Researcher: The target is a START-like domain-containing protein from Prevotella.

Target sequence: MSRKIELEYELKTHSGSAVWTLISTPIGMMKWLADEVTLEGETATFVWGDPLREHDTHTATVIEMVKNSHIRLHWDSSDSDAYWEIRMFHSEIAGNYHLAVTDFTEDDEPEDLVRIWDQNIDRLHRITGV

Starting binder: QPSEAQIEAVREWAEAIYSQFSPPQKKLFLSYMRRAREGGSLSEVLDEPEEQFSDEQIDVFILWFLLSN

Backbone model:
Amino acid sequence: MSRKIELEYELKTHSGSAVWTLISTPIGMMKWLADEVTLEGETATFVWGDPLREHDTHTATVIEMVKNSHIRLHWDSSDSDAYWEIRMFHSEIAGNYHLAVTDFTEDDEPEDLVRIWDQNIDRLHRITGV
Amino acid sequence: QPSEAQIEAVREWAEAIYSQFSPPQKKLFLSYMRRAREGGSLSEVLDEPEEQFSDEQIDVFILWFLLSN
Repeated sequence: MSRKIELEYELKTHSGSAVWTLISTPIGMMKWLADEVTLEGETATFVWGDPLREHDTHTATVIEMVKNSHIRLHWDSSDSDAYWEIRMFHSEIAGNYHLAVTDFTEDDEPEDLVRIWDQNIDRLHRITGV
Repeated sequence: QPSEAQIEAVREWAEAIYSQFSPPQKKLFLSYMRRAREGGSLSEVLDEPEEQFSDEQIDVFILWFLLSN
């Protein structure tokens, strides 16, 4: 049985357009999420590692993509209802954006997946300043 | 890293849209690109008013910046 994790991260930016581009486009996602990304039709492909050496390739089906709101994927290798989702929303008080991440793990140690997301978000901050 | 095909597709699209900017929009766009390059932060530049550009024009700026940096 897969285990759901839900994480929330605060960004510095007040630009919804910048956040949406970074979470929903291959060019944007390649800055912080994966080494290679393609998005053709409803199929997303993610590559981690050097394609000329050891690497991981994962394909997913885009379940939902709503501009300035969220992207939800289902990994093609998964037989369960597990999904991967990044949702953006605006802070009414501070005026900046937040990301809400939903992901699933089969591990008894969900902290490994949390650590991966913390690292992804650290890269997002460092590379783009958001 | 983006492939050359991904880069070229975005560049062709962006140049087509940019060619339709008014002279004041072109001047402002180039100023934003310069400031983003010098500051290294998309956040700092895009926190200024975006009302001078349509949504599609803002997308050009963001994707062009990401390709260039």

Modeller: All structures and binding outcomes here come from computed predictions, not measurements.

Researcher: The first round is L66V, in the binder's helix 4. What happens?

Modeller: Leu66 rests against target Leu22 and Lys31, and its backbone hydrogen-bonds to that lysine. The substitution is predicted to impair binding severely. No reliable bound arrangement emerges, perhaps because valine is shorter and less suited to a helix. The starting design remains the parent.

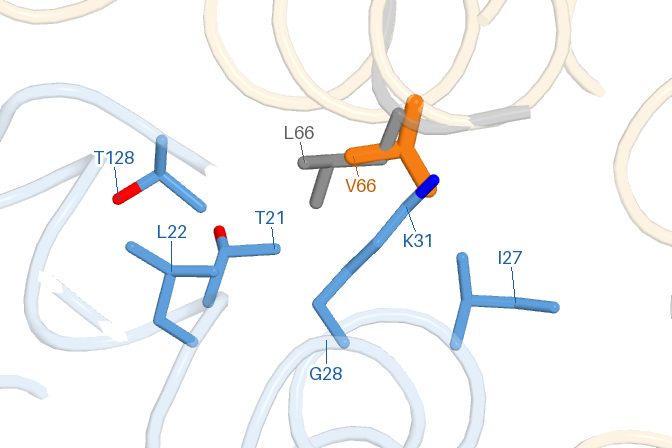
L66V laid onto the parent's pose, with the old side chain gray, the new one orange, and target residues including Leu22 and Lys31 blue. Here and below, any dashes link polar atoms that lie close in one sampled model; the description keeps to bonds found in a majority of the models.

Researcher: What about L66R?

Modeller: Replacing the same leucine with arginine is predicted to be very harmful. The binder's placement is again uncertain. Arginine has ample length, but its charge probably suits the nonpolar surface around target Leu22 poorly.

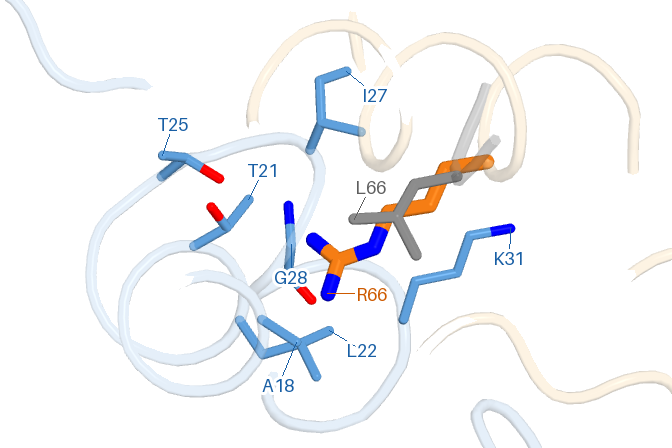
L66R overlaid on the parent's pose, near target Leu22, Ile27 and Lys31.

Researcher: And Q6S, in helix 1?

Modeller: Binder Gln6 hydrogen-bonds to the backbone of target Val37. Serine is predicted to impair binding greatly, leaving no dependable model of the complex. It can form hydrogen bonds too, but is probably too short to make this one.

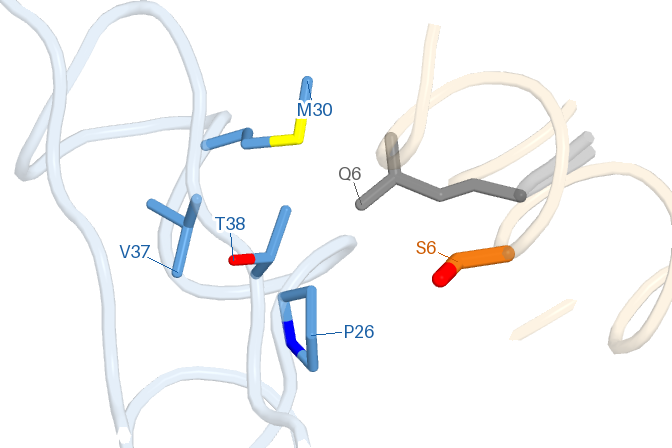
Q6S beside target Pro26, Met30, Val37 and Thr38.

Researcher: How does L66A fare?

Modeller: This trims away most of the side chain touching target Leu22 and Lys31, and is predicted to be highly harmful. No convincing complex results. Since alanine favors helices, lost hydrophobic bulk is the likelier cause.

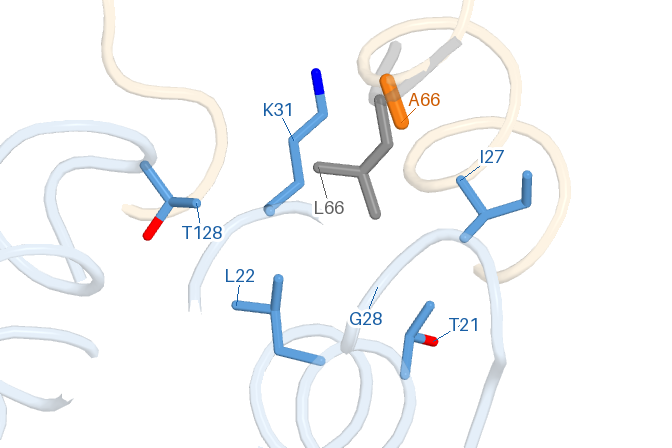
L66A superimposed on the parent's pose, with target Leu22, Ile27 and Lys31.

Researcher: What does L63P do, one turn earlier?

Modeller: Binder Leu63 lies against target Thr21 and Ile27. Proline is predicted to impair binding, and the binder cannot be placed with confidence. Lacking a backbone NH, proline may distort helix 4 as well as remove leucine's contacts.

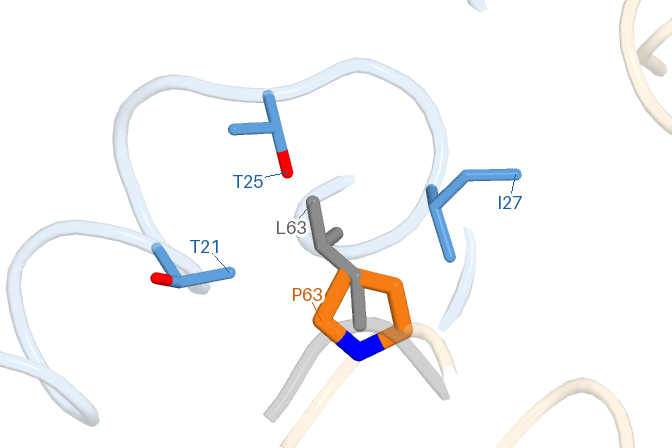
L63P laid onto the parent's pose, near target Thr21, Thr25 and Ile27.

Researcher: And S41N, in the loop before helix 3?

Modeller: Binder Ser41 only grazes target Thr128 and Gly129. Asparagine is predicted to improve binding, so this variant becomes the parent. It brushes the same residues just as lightly, while binder Asp47 loses its hydrogen bond to the backbone of target His14. These contacts do not explain the gain.

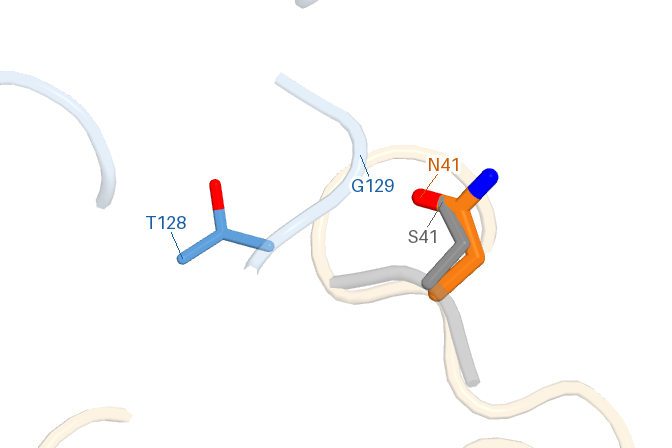
S41N next to target Thr128 and Gly129.

Researcher: What comes of I62V, in helix 4?

Modeller: Binder Ile62 touches target Ser17, Ala18 and Thr21. The substitution is predicted to be harmless but brings no clear gain, so the parent stays. Valine keeps the Ala18 and Thr21 contacts, and binder Ile58 picks up target Ser17, possibly compensating for the smaller side chain.

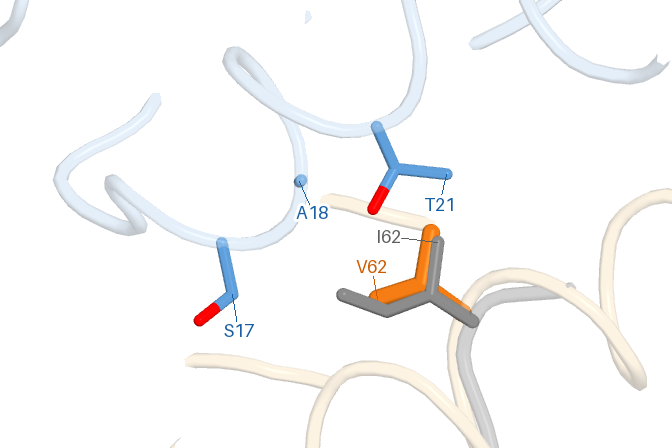
I62V with target Ser17, Ala18 and Thr21.

Researcher: What about Q6D?

Modeller: This replaces the glutamine bonded to the backbone of target Val37, and is predicted to impair binding sharply. No trustworthy pose remains. Aspartate is shorter and, when charged, has no side-chain hydrogen to donate, so it probably cannot sustain that bond.

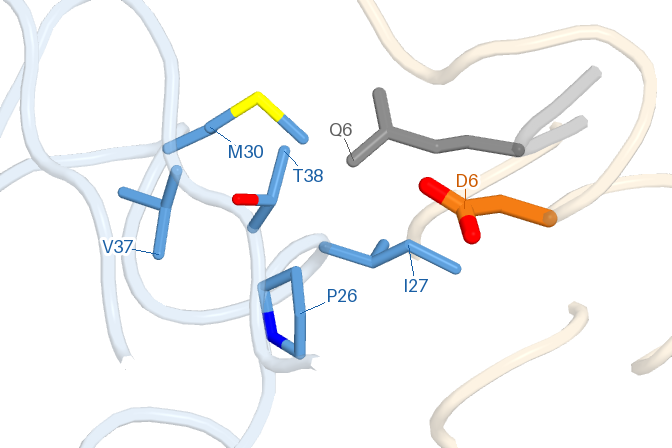
Q6D near target Ile27, Met30 and Val37.

Researcher: And D59S, in helix 4?

Modeller: Binder Asp59 forms a salt bridge with target Lys67. Serine is predicted to be helpful and is carried forward. It hydrogen-bonds to target Thr21 instead. Binder Leu42 gains contact with target Thr128, and binder Asp47 bonds to target Thr13 and the His14 backbone. Meanwhile, binder Ile62 and Leu66 lose touch with target Ser17 and Leu22, respectively. The small hydroxyl side chain may let the binder settle in a way that outweighs the salt bridge.

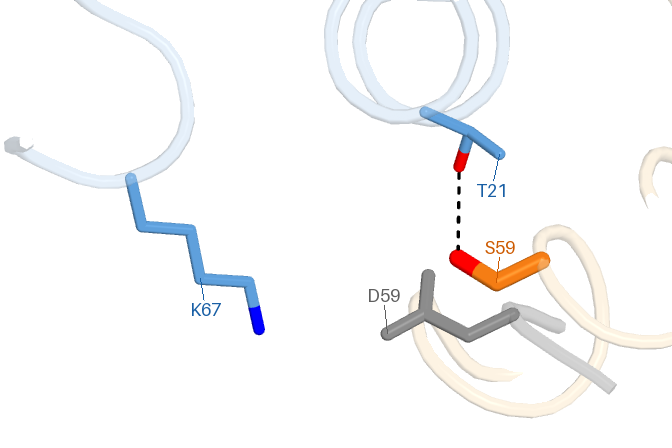
D59S with target Thr21 and Lys67.

Researcher: How does I62L compare with this parent?

Modeller: Binder Ile62 now sits against target Ala18, Thr21 and Leu22. Leucine is predicted to be harmful. It meets the same residues, and binder Ser59 nestles against target Thr21, but binder Leu42 loses its backbone bond with target Thr128, and binder Asp47 its packing against target His14. The different branching may shift the binder enough to loosen helix 3.

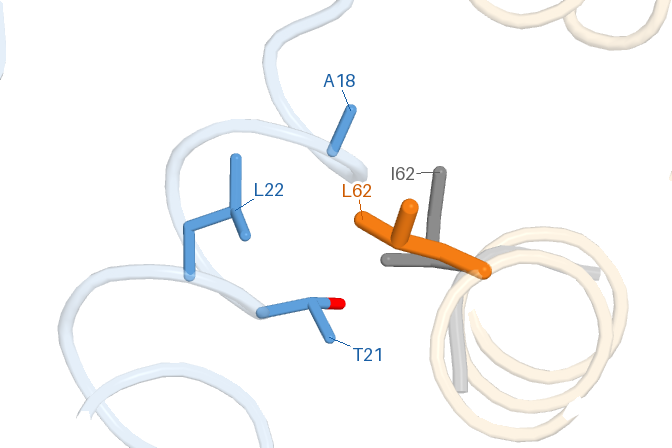
I62L beside target Ala18, Thr21 and Leu22.

Researcher: What happens with Q25E, in helix 2?

Modeller: Binder Gln25 has no lasting contact with the target. The substitution is predicted to improve binding and joins the parent. Glutamate makes no consistent contact either, although binder Ile58 now meets target Ala18. Any effect is presumably indirect, and the contacts leave its cause unclear.

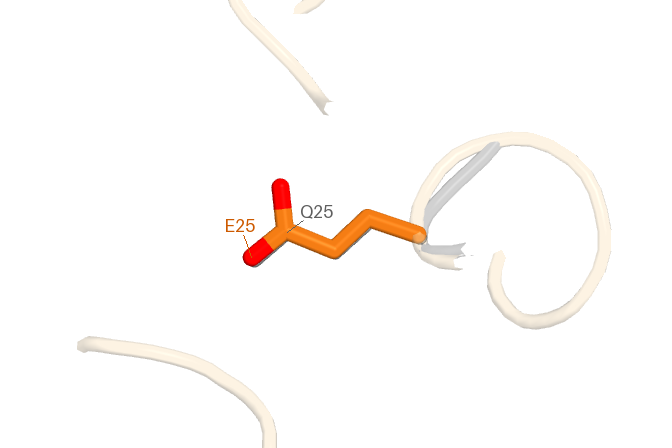
Q25E, with no target residue near enough to draw.

Researcher: And I62V on the current parent?

Modeller: Binder Ile62 still contacts target Ala18, Thr21 and Leu22. This time valine is predicted to be helpful, and it is kept. It touches the same residues, so the contacts offer no clear explanation. Valine retains isoleucine's branching near the backbone with less bulk, which may fit better after D59S and Q25E. Its neutral result earlier suggests that its value depends on the surrounding sequence.

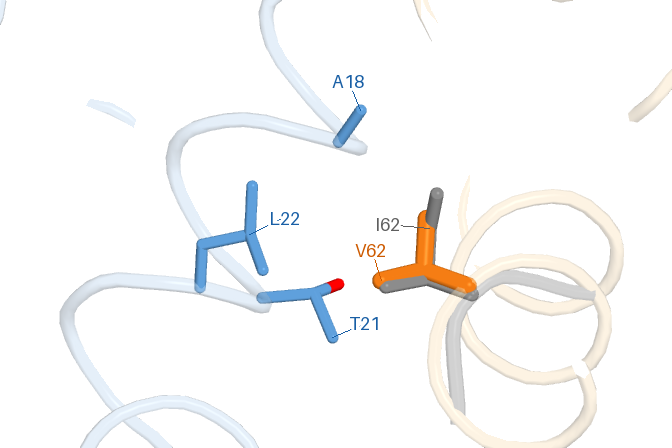
I62V alongside target Ala18, Thr21 and Leu22.

Researcher: What does Q6V do?

Modeller: The parent's Gln6 still bonds to the backbone of target Val37. Valine is predicted to impair binding. It finds no stable contact, binder Gln1 loses its backbone bond with target Asp35, and binder Pro2 leaves target Ile27 and Met30. Glutamine's long polar side chain seems to tether the whole N-terminal segment.

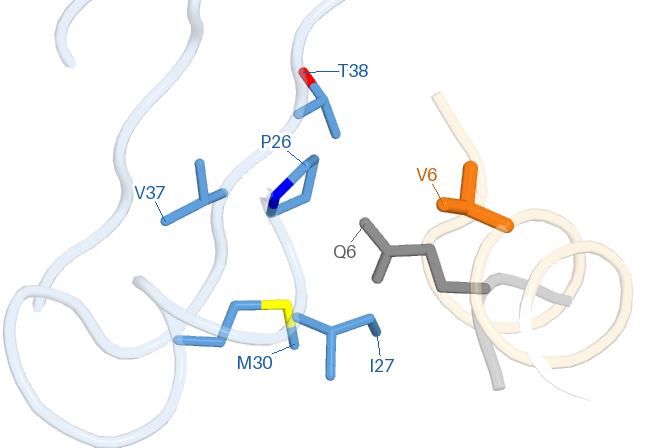
Q6V near target Ile27, Met30 and Val37.

Researcher: How about S43A, in helix 3?

Modeller: Binder Ser43 leans on target Thr13. Alanine is predicted to leave binding essentially unchanged, and the parent keeps serine. The new residue contacts target Gly129 and Val130 and makes a backbone-to-backbone hydrogen bond with target Thr128, apparently an even trade.

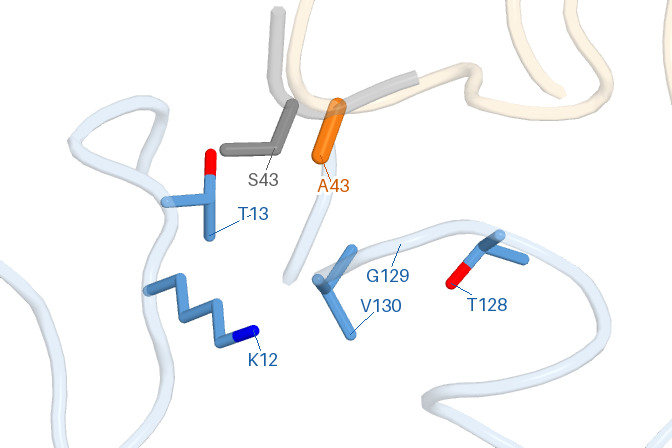
S43A among target Thr13, Thr128, Gly129 and Val130.

Researcher: And Q1L, at the binder's N-terminus?

Modeller: Gln1 shares a backbone-to-backbone hydrogen bond with target Asp35. Leucine here is predicted to be harmful. It holds no persistent contact, and binder Pro2 comes away from target Ile27 and Met30. Although the lost bond uses only backbone atoms, the side chain may influence where this loop lies.

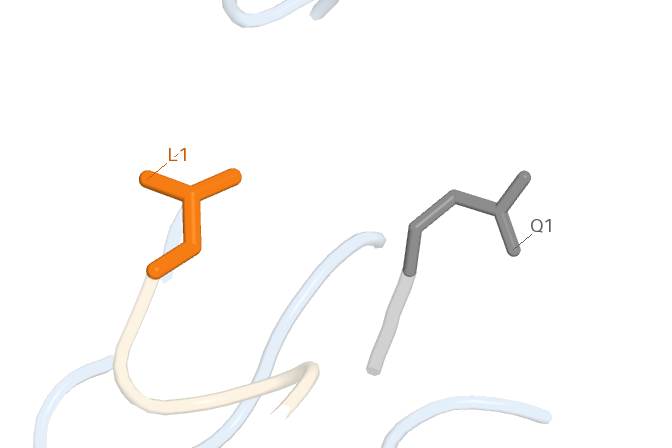
Q1L, with the old binder laid onto the new pose and no target residue close enough to draw.

Researcher: What does L66A do on this parent?

Modeller: Binder Leu66 now lies against target Leu22, Ile27 and Lys31, with its backbone bonded to the lysine. Alanine is predicted to impair binding. It keeps both interactions with Lys31, and binder Asn69 adds a backbone bond to that residue, but the contacts with target Leu22 and Ile27 disappear. This again suggests that leucine's hydrophobic reach matters.

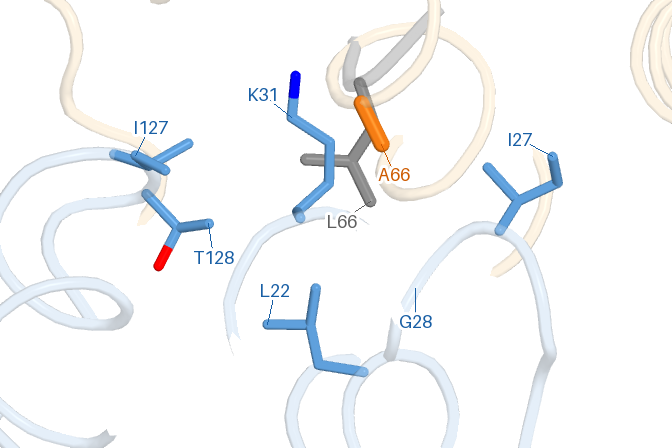
L66A with target Leu22, Ile27 and Lys31.

Researcher: And L66K?

Modeller: Swapping that same leucine for lysine is predicted to be severely harmful. The complex has no reliable arrangement. As with arginine, a positive charge probably sits badly beside the target's hydrophobic Leu22 and Ile27 and its like-charged Lys31.

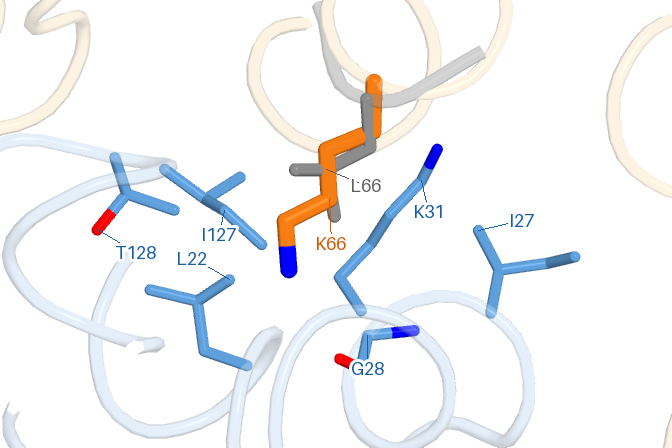
L66K overlaid on the parent's pose, near target Leu22, Ile27 and Lys31.

Researcher: Which design is best overall?

Modeller: The one carrying S41N, D59S, Q25E and I62V. Together they are predicted to improve binding greatly over the start, and the interface is modelled with confidence.

Final binder: QPSEAQIEAVREWAEAIYSQFSPPEKKLFLSYMRRAREGGNLSEVLDEPEEQFSDEQISVFVLWFLLSN

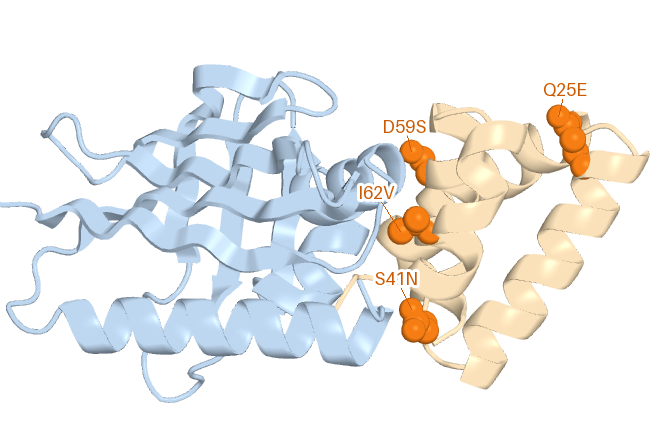
The whole final complex, with the target pale blue, the binder pale orange, and side chains that differ from the start as orange spheres.

Researcher: What does this target want from a binder?

Modeller: The predictions favor a hydrophobic face on helix 4, where binder Val62, Leu63, Leu66 and Leu67 cover target Ala18, Thr21, Leu22, Ile27 and Lys31. Position 66 prefers leucine to every smaller or positively charged residue tried. Position 62 suits a side chain branched near the backbone, with valine ahead of isoleucine only in the later parent. At position 59, serine bonded to target Thr21 is favored over aspartate.

At the binder's N-terminus, the predictions favor Gln6 reaching the backbone of target Val37 and Gln1 pairing with target Asp35, which appear to hold binder Pro2 against target Ile27 and Met30. On helix 3, binder Leu42 meets target Thr128 and binder Asp47 meets target Thr13 and His14, though neither position is varied here. Binder position 43 accepts serine or alanine, while Asn41 and Glu25 are favored for reasons the contacts do not reveal.

The predictions argue against shrinking or charging binder Leu66, shortening Gln6, putting proline at position 63, and using leucine at positions 1 or 62.